# Fitting an antibody to a DUF2922 protein

The surface covered here runs from a pair of strands across a helix and its flanking loops, mixing hydrophobic side chains with acidic ones. It belongs to a DUF2922 domain-containing protein from Bacillaceae, and the binder is an antibody Fv. Every structure and every effect on binding described here is predicted by computer, not measured.

Target sequence: MTKQLQLGFRTAEGGSMTLNIDHPVEPANAEQVSLVMDTIIEEEVFFTSTGAPLEKRSARLVERHVEDIELI

Starting design: VH: QVQLVQSGAEVKKPGSSVKVSCKASGGNVITLVISWVRQAPGQGLEYLGEVRLGNGKPNYNKKFKGRVTITADKSTSTAYMELSSLRSEDTAVYYCARLNYYGDLPLGVFDYWGQGTMVTVSS VL: DVVMTQSPLSLPVTLGQPASISCRSSQSLLDSYGIYDLNWFQQRPGQSPRRLIYKASRRSSGVPDRFSGSGSGTDFTLKISRVEAEDVGVYYCMQDLQLPYTFGQGTKLEIK

Modelled complex:
Amino acid sequence: MTKQLQLGFRTAEGGSMTLNIDHPVEPANAEQVSLVMDTIIEEEVFFTSTGAPLEKRSARLVERHVEDIELI
Amino acid sequence: QVQLVQSGAEVKKPGSSVKVSCKASGGNVITLVISWVRQAPGQGLEYLGEVRLGNGKPNYNKKFKGRVTITADKSTSTAYMELSSLRSEDTAVYYCARLNYYGDLPLGVFDYWGQGTMVTVSS
Amino acid sequence: DVVMTQSPLSLPVTLGQPASISCRSSQSLLDSYGIYDLNWFQQRPGQSPRRLIYKASRRSSGVPDRFSGSGSGTDFTLKISRVEAEDVGVYYCMQDLQLPYTFGQGTKLEIK
Repeated sequence: MTKQLQLGFRTAEGGSMTLNIDHPVEPANAEQVSLVMDTIIEEEVFFTSTGAPLEKRSARLVERHVEDIELI
Repeated sequence: QVQLVQSGAEVKKPGSSVKVSCKASGGNVITLVISWVRQAPGQGLEYLGEVRLGNGKPNYNKKFKGRVTITADKSTSTAYMELSSLRSEDTAVYYCARLNYYGDLPLGVFDYWGQGTMVTVSS
Repeated sequence: DVVMTQSPLSLPVTLGQPASISCRSSQSLLDSYGIYDLNWFQQRPGQSPRRLIYKASRRSSGVPDRFSGSGSGTDFTLKISRVEAEDVGVYYCMQDLQLPYTFGQGTKLEIK
């Protein structure tokens, strides 16, 4: 039931960074998500071993569904 | 670049209410939260509550719940803080400040402040 | 509520000398994104507060490099390497880990 917004970035030295946001603002539209990603880059909120995020690479909305199958 | 401009000083009698405005220019309305912080003369800073501009959802410091109402007008990018049943100890400078949050992701915290609004409560 | 405790509350400093202000929280300020949600503000006499440090150690734009923040968990420090006359004011730490956001009591820095 819970949706997750997965944001992918390129970092310095050819590296990458993925940020998972558990409580995305709904509805998630491309313009809003792109602006949030630009803000993340500008504010340098996160760092990895290859530095801060430099470029937007991807964004996807992920929802996981689990159904238990009862065994007889 | 964000600017926060507040309404002017107020002089009020005990038992009345006051409503202070904070107009934001710039920023992303989806992530913009306006928080209210007060400072009594010679005292420290005290958080009152906040409102998310995009949906008008408030959060309050429970210490002030019941006396404070914080609202937003998205069309003018303006937040309002109303404090009721005023007492002399409510005499303070009231500041608005920006939070920049996407959901629970912190993108900026009190990086811009309004100029402050002096509210004086006297008989 | 998260309690923020500053020390000292009064800090007289000789011009050109270093200053150090401690802030302790009643619980860890590490959030789910791996960020320490601790901020430092300066309030000069008669002015609005100004953010100096965010995320425990990040200097805000336009803040001189003589200001630095450090710390983790529950213990944080603001340092001024060489105090100047313009640094007079009250310094506050603040946590934004959880509502209500709370401030330390403030540290009044004065030039001797």

Numbering is sequential along each chain. Each trial alters the current lead, initially the starting design, and is compared with it.

## The binding loops and nearby framework

Q: Trial 1 changes light-chain tyrosine 54 to lysine, in the framework. What happens?

A: Predicted binding is about the same, and the starting design stays. Neither version has a reliable pose, so contacts cannot explain the result.

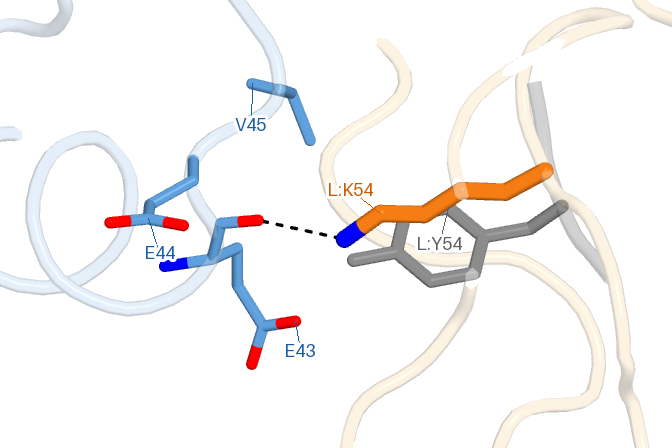
Light-chain tyrosine 54 to lysine with target Glu43, Glu44 and Val45, showing the old side chain in gray, the new in orange and target residues in blue. Each close-up shows one of several predicted models, with close polar atoms joined by dashes; the description keeps to bonds found in a majority of the models.

Q: Trial 2 combines heavy-chain isoleucine 30 to arginine (CDR-H1), heavy-chain tyrosine 102 to valine (CDR-H3) and light-chain tyrosine 33 to methionine (CDR-L1). How does it fare?

A: It scores below the current lead and is dropped. Two aromatic rings go and a charge arrives, but the pose remains uncertain and no substitution can be singled out.

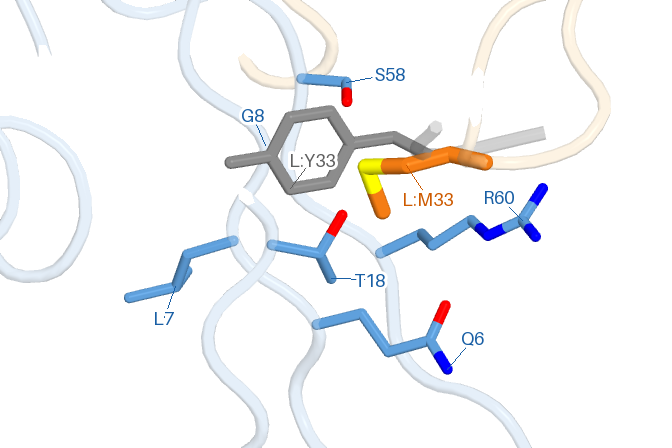
Light-chain tyrosine 33 to methionine near target Gln6, Thr18 and Arg60, with the old binder laid onto the new pose.

Q: What follows in trial 3 from heavy-chain asparagine 28 to aspartate (CDR-H1), heavy-chain asparagine 55 to leucine (CDR-H2) and light-chain tyrosine 33 to arginine?

A: Predicted binding is weaker, so none is kept. There is no dependable pose to show what the new side chains meet.

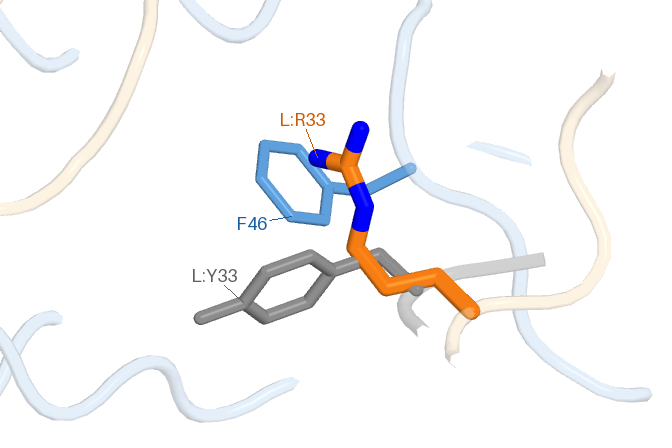
Light-chain tyrosine 33 to arginine near target Phe46, with the old binder laid onto the new pose.

Q: Trial 4 changes heavy-chain asparagine 28 to lysine and, in CDR-H3, leucine 105 to valine and proline 106 to leucine. What is the effect?

A: A predicted loss, and the current lead stands. Removing proline can loosen a loop, but no trustworthy contacts support an explanation.

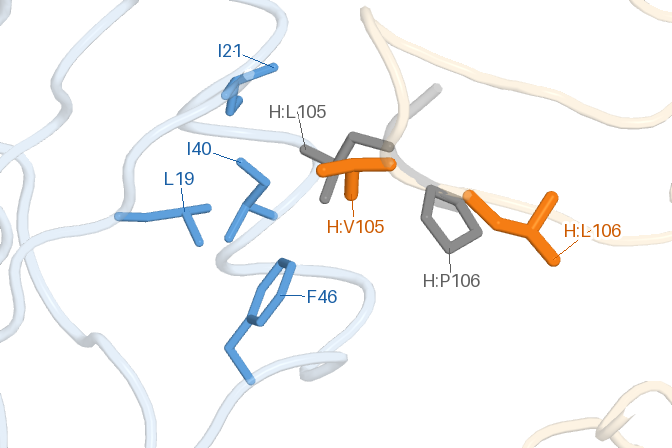
Heavy-chain leucine 105 to valine and proline 106 to leucine, with target Leu19, Ile21, Ile40 and Phe46.

Q: Trial 5 changes heavy-chain tyrosine 101 to valine and glycine 108 to lysine, both in CDR-H3. How does it compare?

A: Predicted binding is stronger, and this becomes the current lead. A pose emerges in which Val101 has no lasting target contact and Lys108 just grazes target Thr39 and Glu43. Attraction to the glutamate or a reshaped loop may help, but the two substitutions cannot be separated.

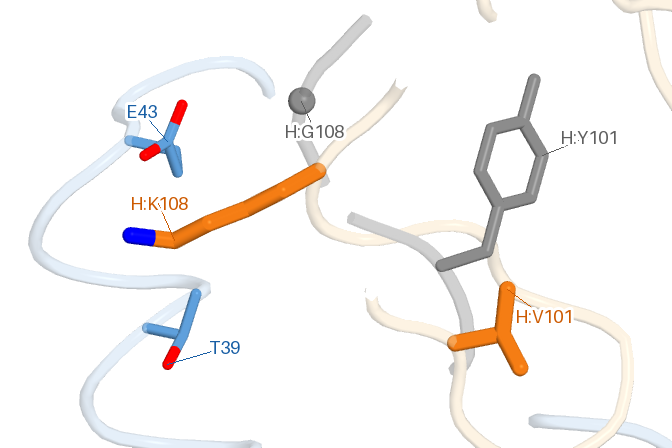
Heavy-chain glycine 108 to lysine and tyrosine 101 to valine, with target Thr39 and Glu43.

## The target helix and its flanking loops

Q: In trial 6, what comes of heavy-chain tyrosine 102 to asparagine and leucine 105 to asparagine?

A: A large predicted loss, and both are discarded. Tyr102 lies against target Leu5, Ile21, Pro24, Val25, Gln32 and Val36 and hydrogen-bonds to the Val25 backbone, while Leu105 touches target Ile21 and Ile40. With the asparagines the pose becomes uncertain, probably because small polar groups cover this hydrophobic patch poorly.

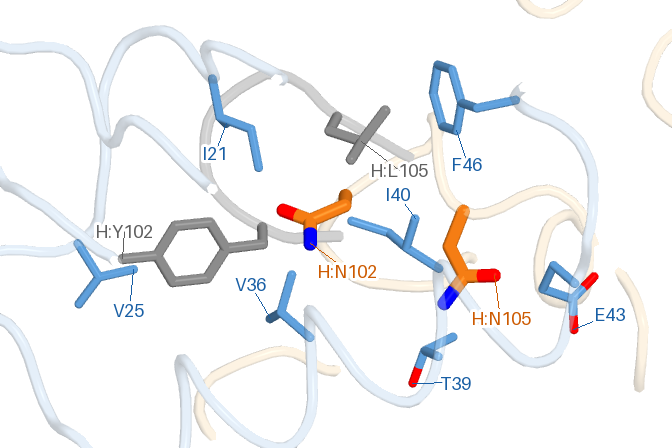
Heavy-chain tyrosine 102 and leucine 105, each to asparagine, laid onto the earlier pose near target Ile21, Val25, Val36 and Ile40.

Q: Trial 7 changes heavy-chain leucine 107 to tyrosine, in CDR-H3. What happens?

A: It scores far below the current lead, so leucine stays. Leu107 rests on target Val36 and Thr39, whereas the variant has no reliable pose. The longer, rigid ring probably fits badly against the helix.

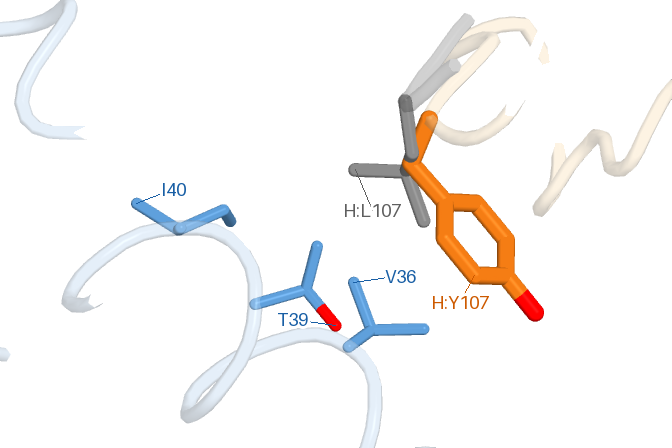
Heavy-chain leucine 107 to tyrosine, with target Val36, Thr39 and Ile40.

Q: Trial 8 pairs heavy-chain tyrosine 102 to threonine with light-chain arginine 58 to methionine (CDR-L2). How does it fare?

A: Predicted binding is much weaker, and neither is kept. Arg58 forms a salt bridge with target Glu44, touches Val45 and hydrogen-bonds to the Glu43 backbone. The variant lacks both that charge and the Tyr102 ring, and cannot be placed with confidence. Either loss could be responsible.

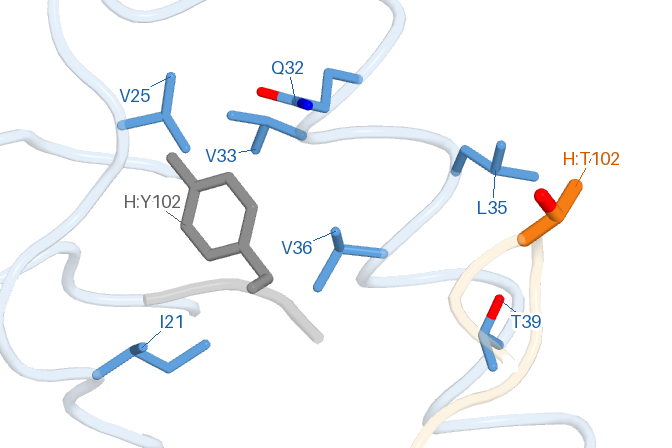
Heavy-chain tyrosine 102 to threonine, laid onto the earlier pose near target Ile21, Val25, Gln32 and Val36.

Q: Trial 9 repeats light-chain tyrosine 54 to lysine on the current lead. What is the effect?

A: A predicted gain, which is carried forward. Tyrosine only leans on target Glu43, while lysine adds a salt bridge to it, a hydrogen bond to its backbone and contact with Val45. Heavy-chain Lys108 now settles against Glu43, and light-chain Arg58 reaches target Phe47 and shifts its hydrogen bond from the Glu43 backbone to that of Glu44. The same substitution is neutral in trial 1, suggesting that the charge helps only once the binder is positioned to use it.

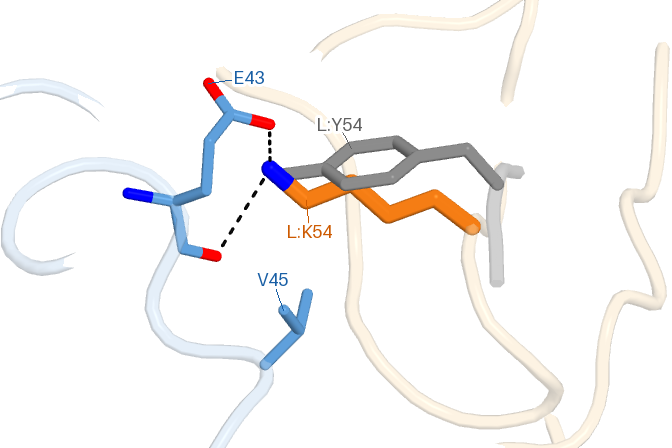
Light-chain tyrosine 54 to lysine, with target Glu43 and Val45.

## Around CDR-H1 and CDR-L1

Q: Trial 10 combines heavy-chain isoleucine 30 to arginine, heavy-chain tyrosine 102 to phenylalanine and light-chain isoleucine 35 to methionine (CDR-L1). How does it compare?

A: It scores far below the current lead and is set aside. Heavy-chain Ile30 normally touches target Leu35 and Val36, and light-chain Ile35 touches target Phe46, but the variant has no dependable pose. A charge beside hydrophobic residues may hurt, as may removing the Tyr102 hydroxyl, though neither is tested alone.

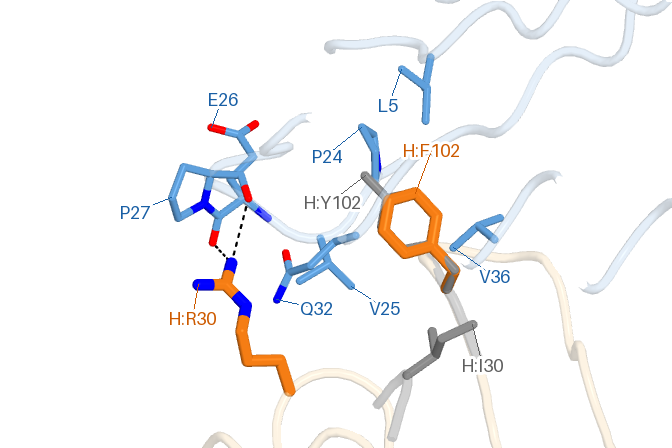
Heavy-chain tyrosine 102 to phenylalanine and isoleucine 30 to arginine, with target Leu5, Pro24, Val25, Gln32 and Val36.

Q: What does heavy-chain valine 29 to isoleucine, in CDR-H1, do in trial 11?

A: Predicted binding is weaker, and valine stays. Neither residue holds a steady target contact. Light-chain Tyr33 gains a hydrogen bond to the target Asn20 backbone, which leaves the loss unexplained.

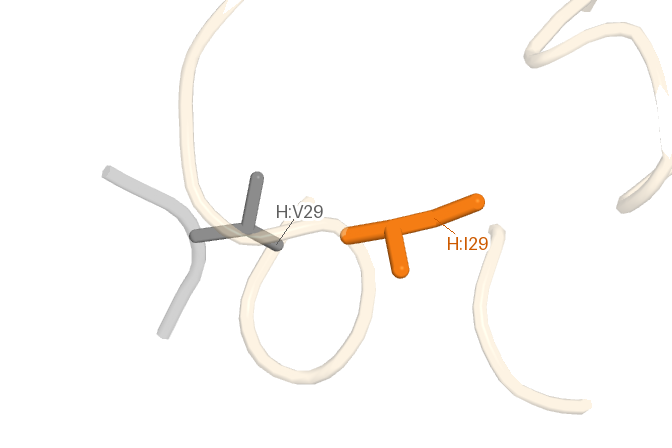
Heavy-chain valine 29 to isoleucine, with the old binder laid onto the new pose and no target residue close enough to draw.

Q: Trial 12 combines heavy-chain valine 29 to isoleucine, heavy-chain glycine 54 to aspartate (CDR-H2) and light-chain isoleucine 35 to glutamine. What happens?

A: It scores above the current lead and replaces it. Light-chain Gln35 keeps the contact with target Phe46 and adds a hydrogen bond to the Val45 backbone, which an isoleucine side chain cannot make. Heavy-chain Ile29 now touches target Glu31 and Gln32, its backbone hydrogen-bonding to Gln32. Heavy-chain position 54 has no steady contact before or after. Since Ile29 alone is a predicted loss, the gain seems to require at least one companion substitution.

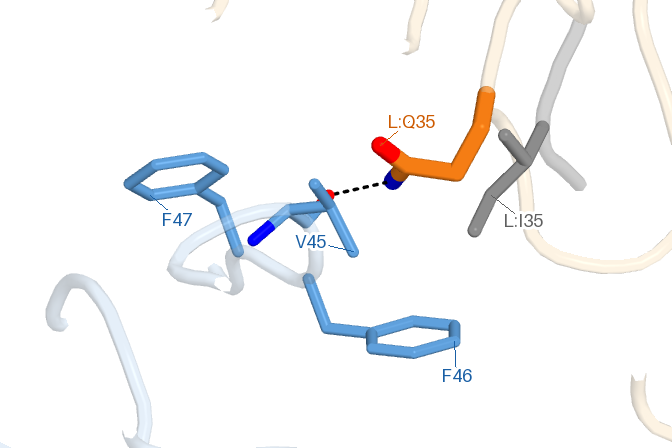
Light-chain isoleucine 35 to glutamine, with target Val45, Phe46 and Phe47.

## CDR-H3 and the surrounding loops

Q: Trial 13 changes heavy-chain asparagine 100 to leucine, aspartate 104 to glycine and proline 106 to lysine, all in CDR-H3. What follows?

A: Predicted binding is stronger, and all three are kept. Asp104 touches and hydrogen-bonds to target His23 but sits against the like charge of target Asp22. Glycine gives up those contacts while preserving the backbone-to-backbone hydrogen bond with Asp22. Relief of repulsion is a plausible reason, although positions 100 and 106, without steady contacts in either design, could affect loop shape.

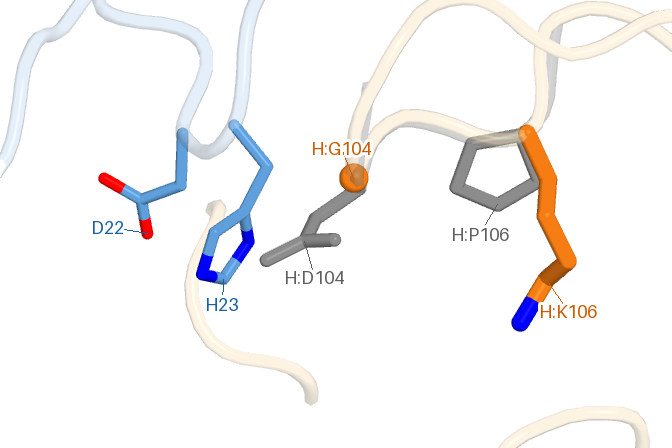
Heavy-chain aspartate 104 to glycine and proline 106 to lysine, with target Asp22 and His23.

Q: How does light-chain arginine 58 to lysine fare in trial 14?

A: It scores about level with the current lead, so arginine stays. Lysine retains the salt bridge to target Glu44 and contact with Val45, but loses Phe47 and the hydrogen bond to the Glu44 backbone. The positive charge appears to matter more than those extras.

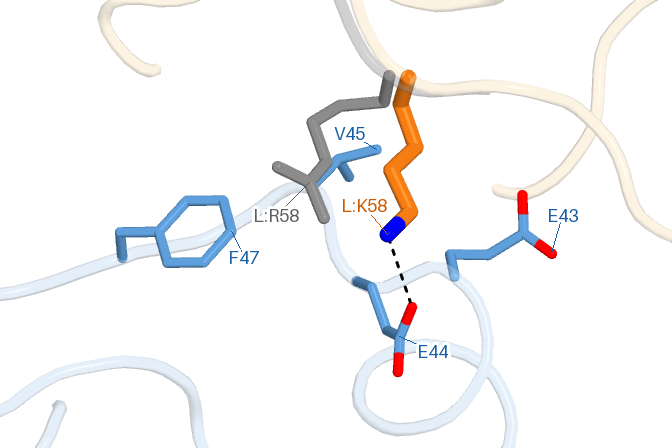
Light-chain arginine 58 to lysine, with target Glu43, Glu44, Val45 and Phe47.

Q: Trial 15 changes heavy-chain glycine 103 to lysine, in CDR-H3. What is the effect?

A: A large predicted loss, and glycine is retained. Gly103 skims target Asp22, His23 and Val25. Lysine touches target Ile21 and forms a salt bridge with Glu26, and light-chain Arg51 gains another with target Glu43. However, heavy-chain Tyr102 loses target Pro24 and Val25, including its hydrogen bond. The added bulk probably displaces the tyrosine, at a cost the salt bridges cannot repay.

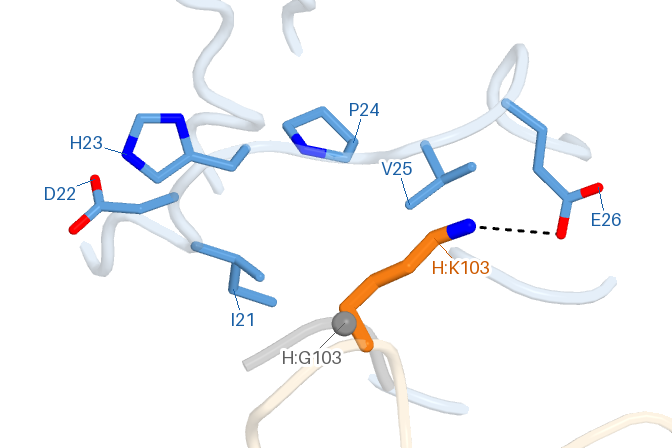
Heavy-chain glycine 103 to lysine, with target Ile21 through Glu26.

Q: Trial 16 combines heavy-chain isoleucine 29 to tryptophan, heavy-chain leucine 107 to valine and light-chain lysine 55 to isoleucine (CDR-L2). How does it compare?

A: Predicted binding is much weaker, and the current lead stands. Trp29 trades target Glu31 and Gln32, hydrogen bond included, for Leu35, Val36 and Thr39. The shorter Val107 keeps target Thr39 but loses Val36 and Ile40. Light-chain position 55 still touches target Val45, while Arg58 no longer does. A poorer fit along the helix is plausible, but no single substitution can be blamed.

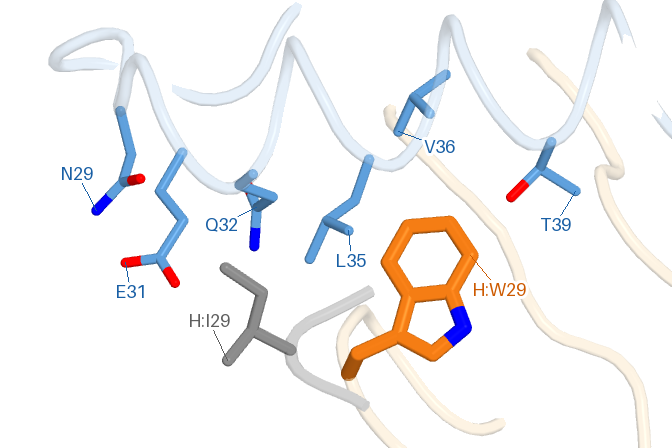
Heavy-chain isoleucine 29 to tryptophan, with target Glu31, Gln32, Leu35, Val36 and Thr39.

Q: What does heavy-chain leucine 105 to valine do in trial 17?

A: It scores below the current lead and is dropped. Valine keeps target Ile21 but loses Ile40, presumably because it is too short to span both. Light-chain Tyr33 gains a hydrogen bond to the target Asn20 backbone, evidently not enough to compensate.

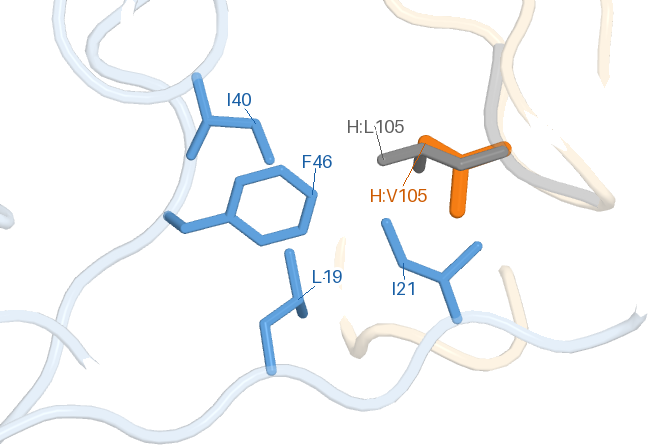
Heavy-chain leucine 105 to valine, with target Leu19, Ile21, Ile40 and Phe46.

## The whole interface

The best design comes from trial 13 and carries the substitutions of trials 5, 9, 12 and 13. It scores far above the start, with a confidently predicted interface.

Final design: VH: QVQLVQSGAEVKKPGSSVKVSCKASGGNIITLVISWVRQAPGQGLEYLGEVRLDNGKPNYNKKFKGRVTITADKSTSTAYMELSSLRSEDTAVYYCARLLVYGGLKLKVFDYWGQGTMVTVSS VL: DVVMTQSPLSLPVTLGQPASISCRSSQSLLDSYGQYDLNWFQQRPGQSPRRLIKKASRRSSGVPDRFSGSGSGTDFTLKISRVEAEDVGVYYCMQDLQLPYTFGQGTKLEIK

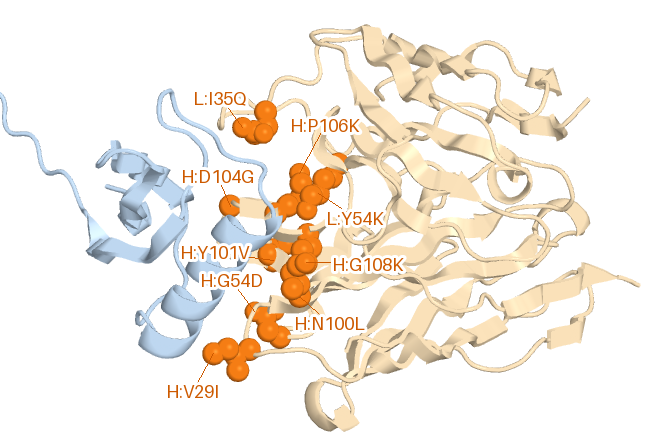
The final complex, with the target pale blue, the binder pale orange and side chains that differ from the start as orange spheres.

The predictions favor a hydrophobic core built from heavy-chain CDR-H3: Tyr102 among target Ile21, Pro24, Val25 and Val36, with leucines at 105 and 107 reaching Ile40. Glycine at 103 appears to leave the tyrosine room, and Gly104 pairs with the target Asp22 backbone without an opposing negative charge. Heavy-chain Asn28, Ile29 and Ile30 cover the start of the helix.

At the helix's acidic end, the predictions favor positive side chains: heavy-chain Lys108 and light-chain Lys54 for target Glu43, and arginine or lysine at light-chain 58 for Glu44. Light-chain Tyr33, Gln35 and Lys55 cover target Val45 and Phe46, with the glutamine bonding to the backbone.

They argue against lysine at heavy-chain 103, tyrosine at 107 and a shorter side chain at 105. Every trial replacing heavy-chain Tyr102 or Ile30 also gives a predicted loss, though always alongside other substitutions. In these models, added charge pays when it finds a partner and leaves the hydrophobic core in place.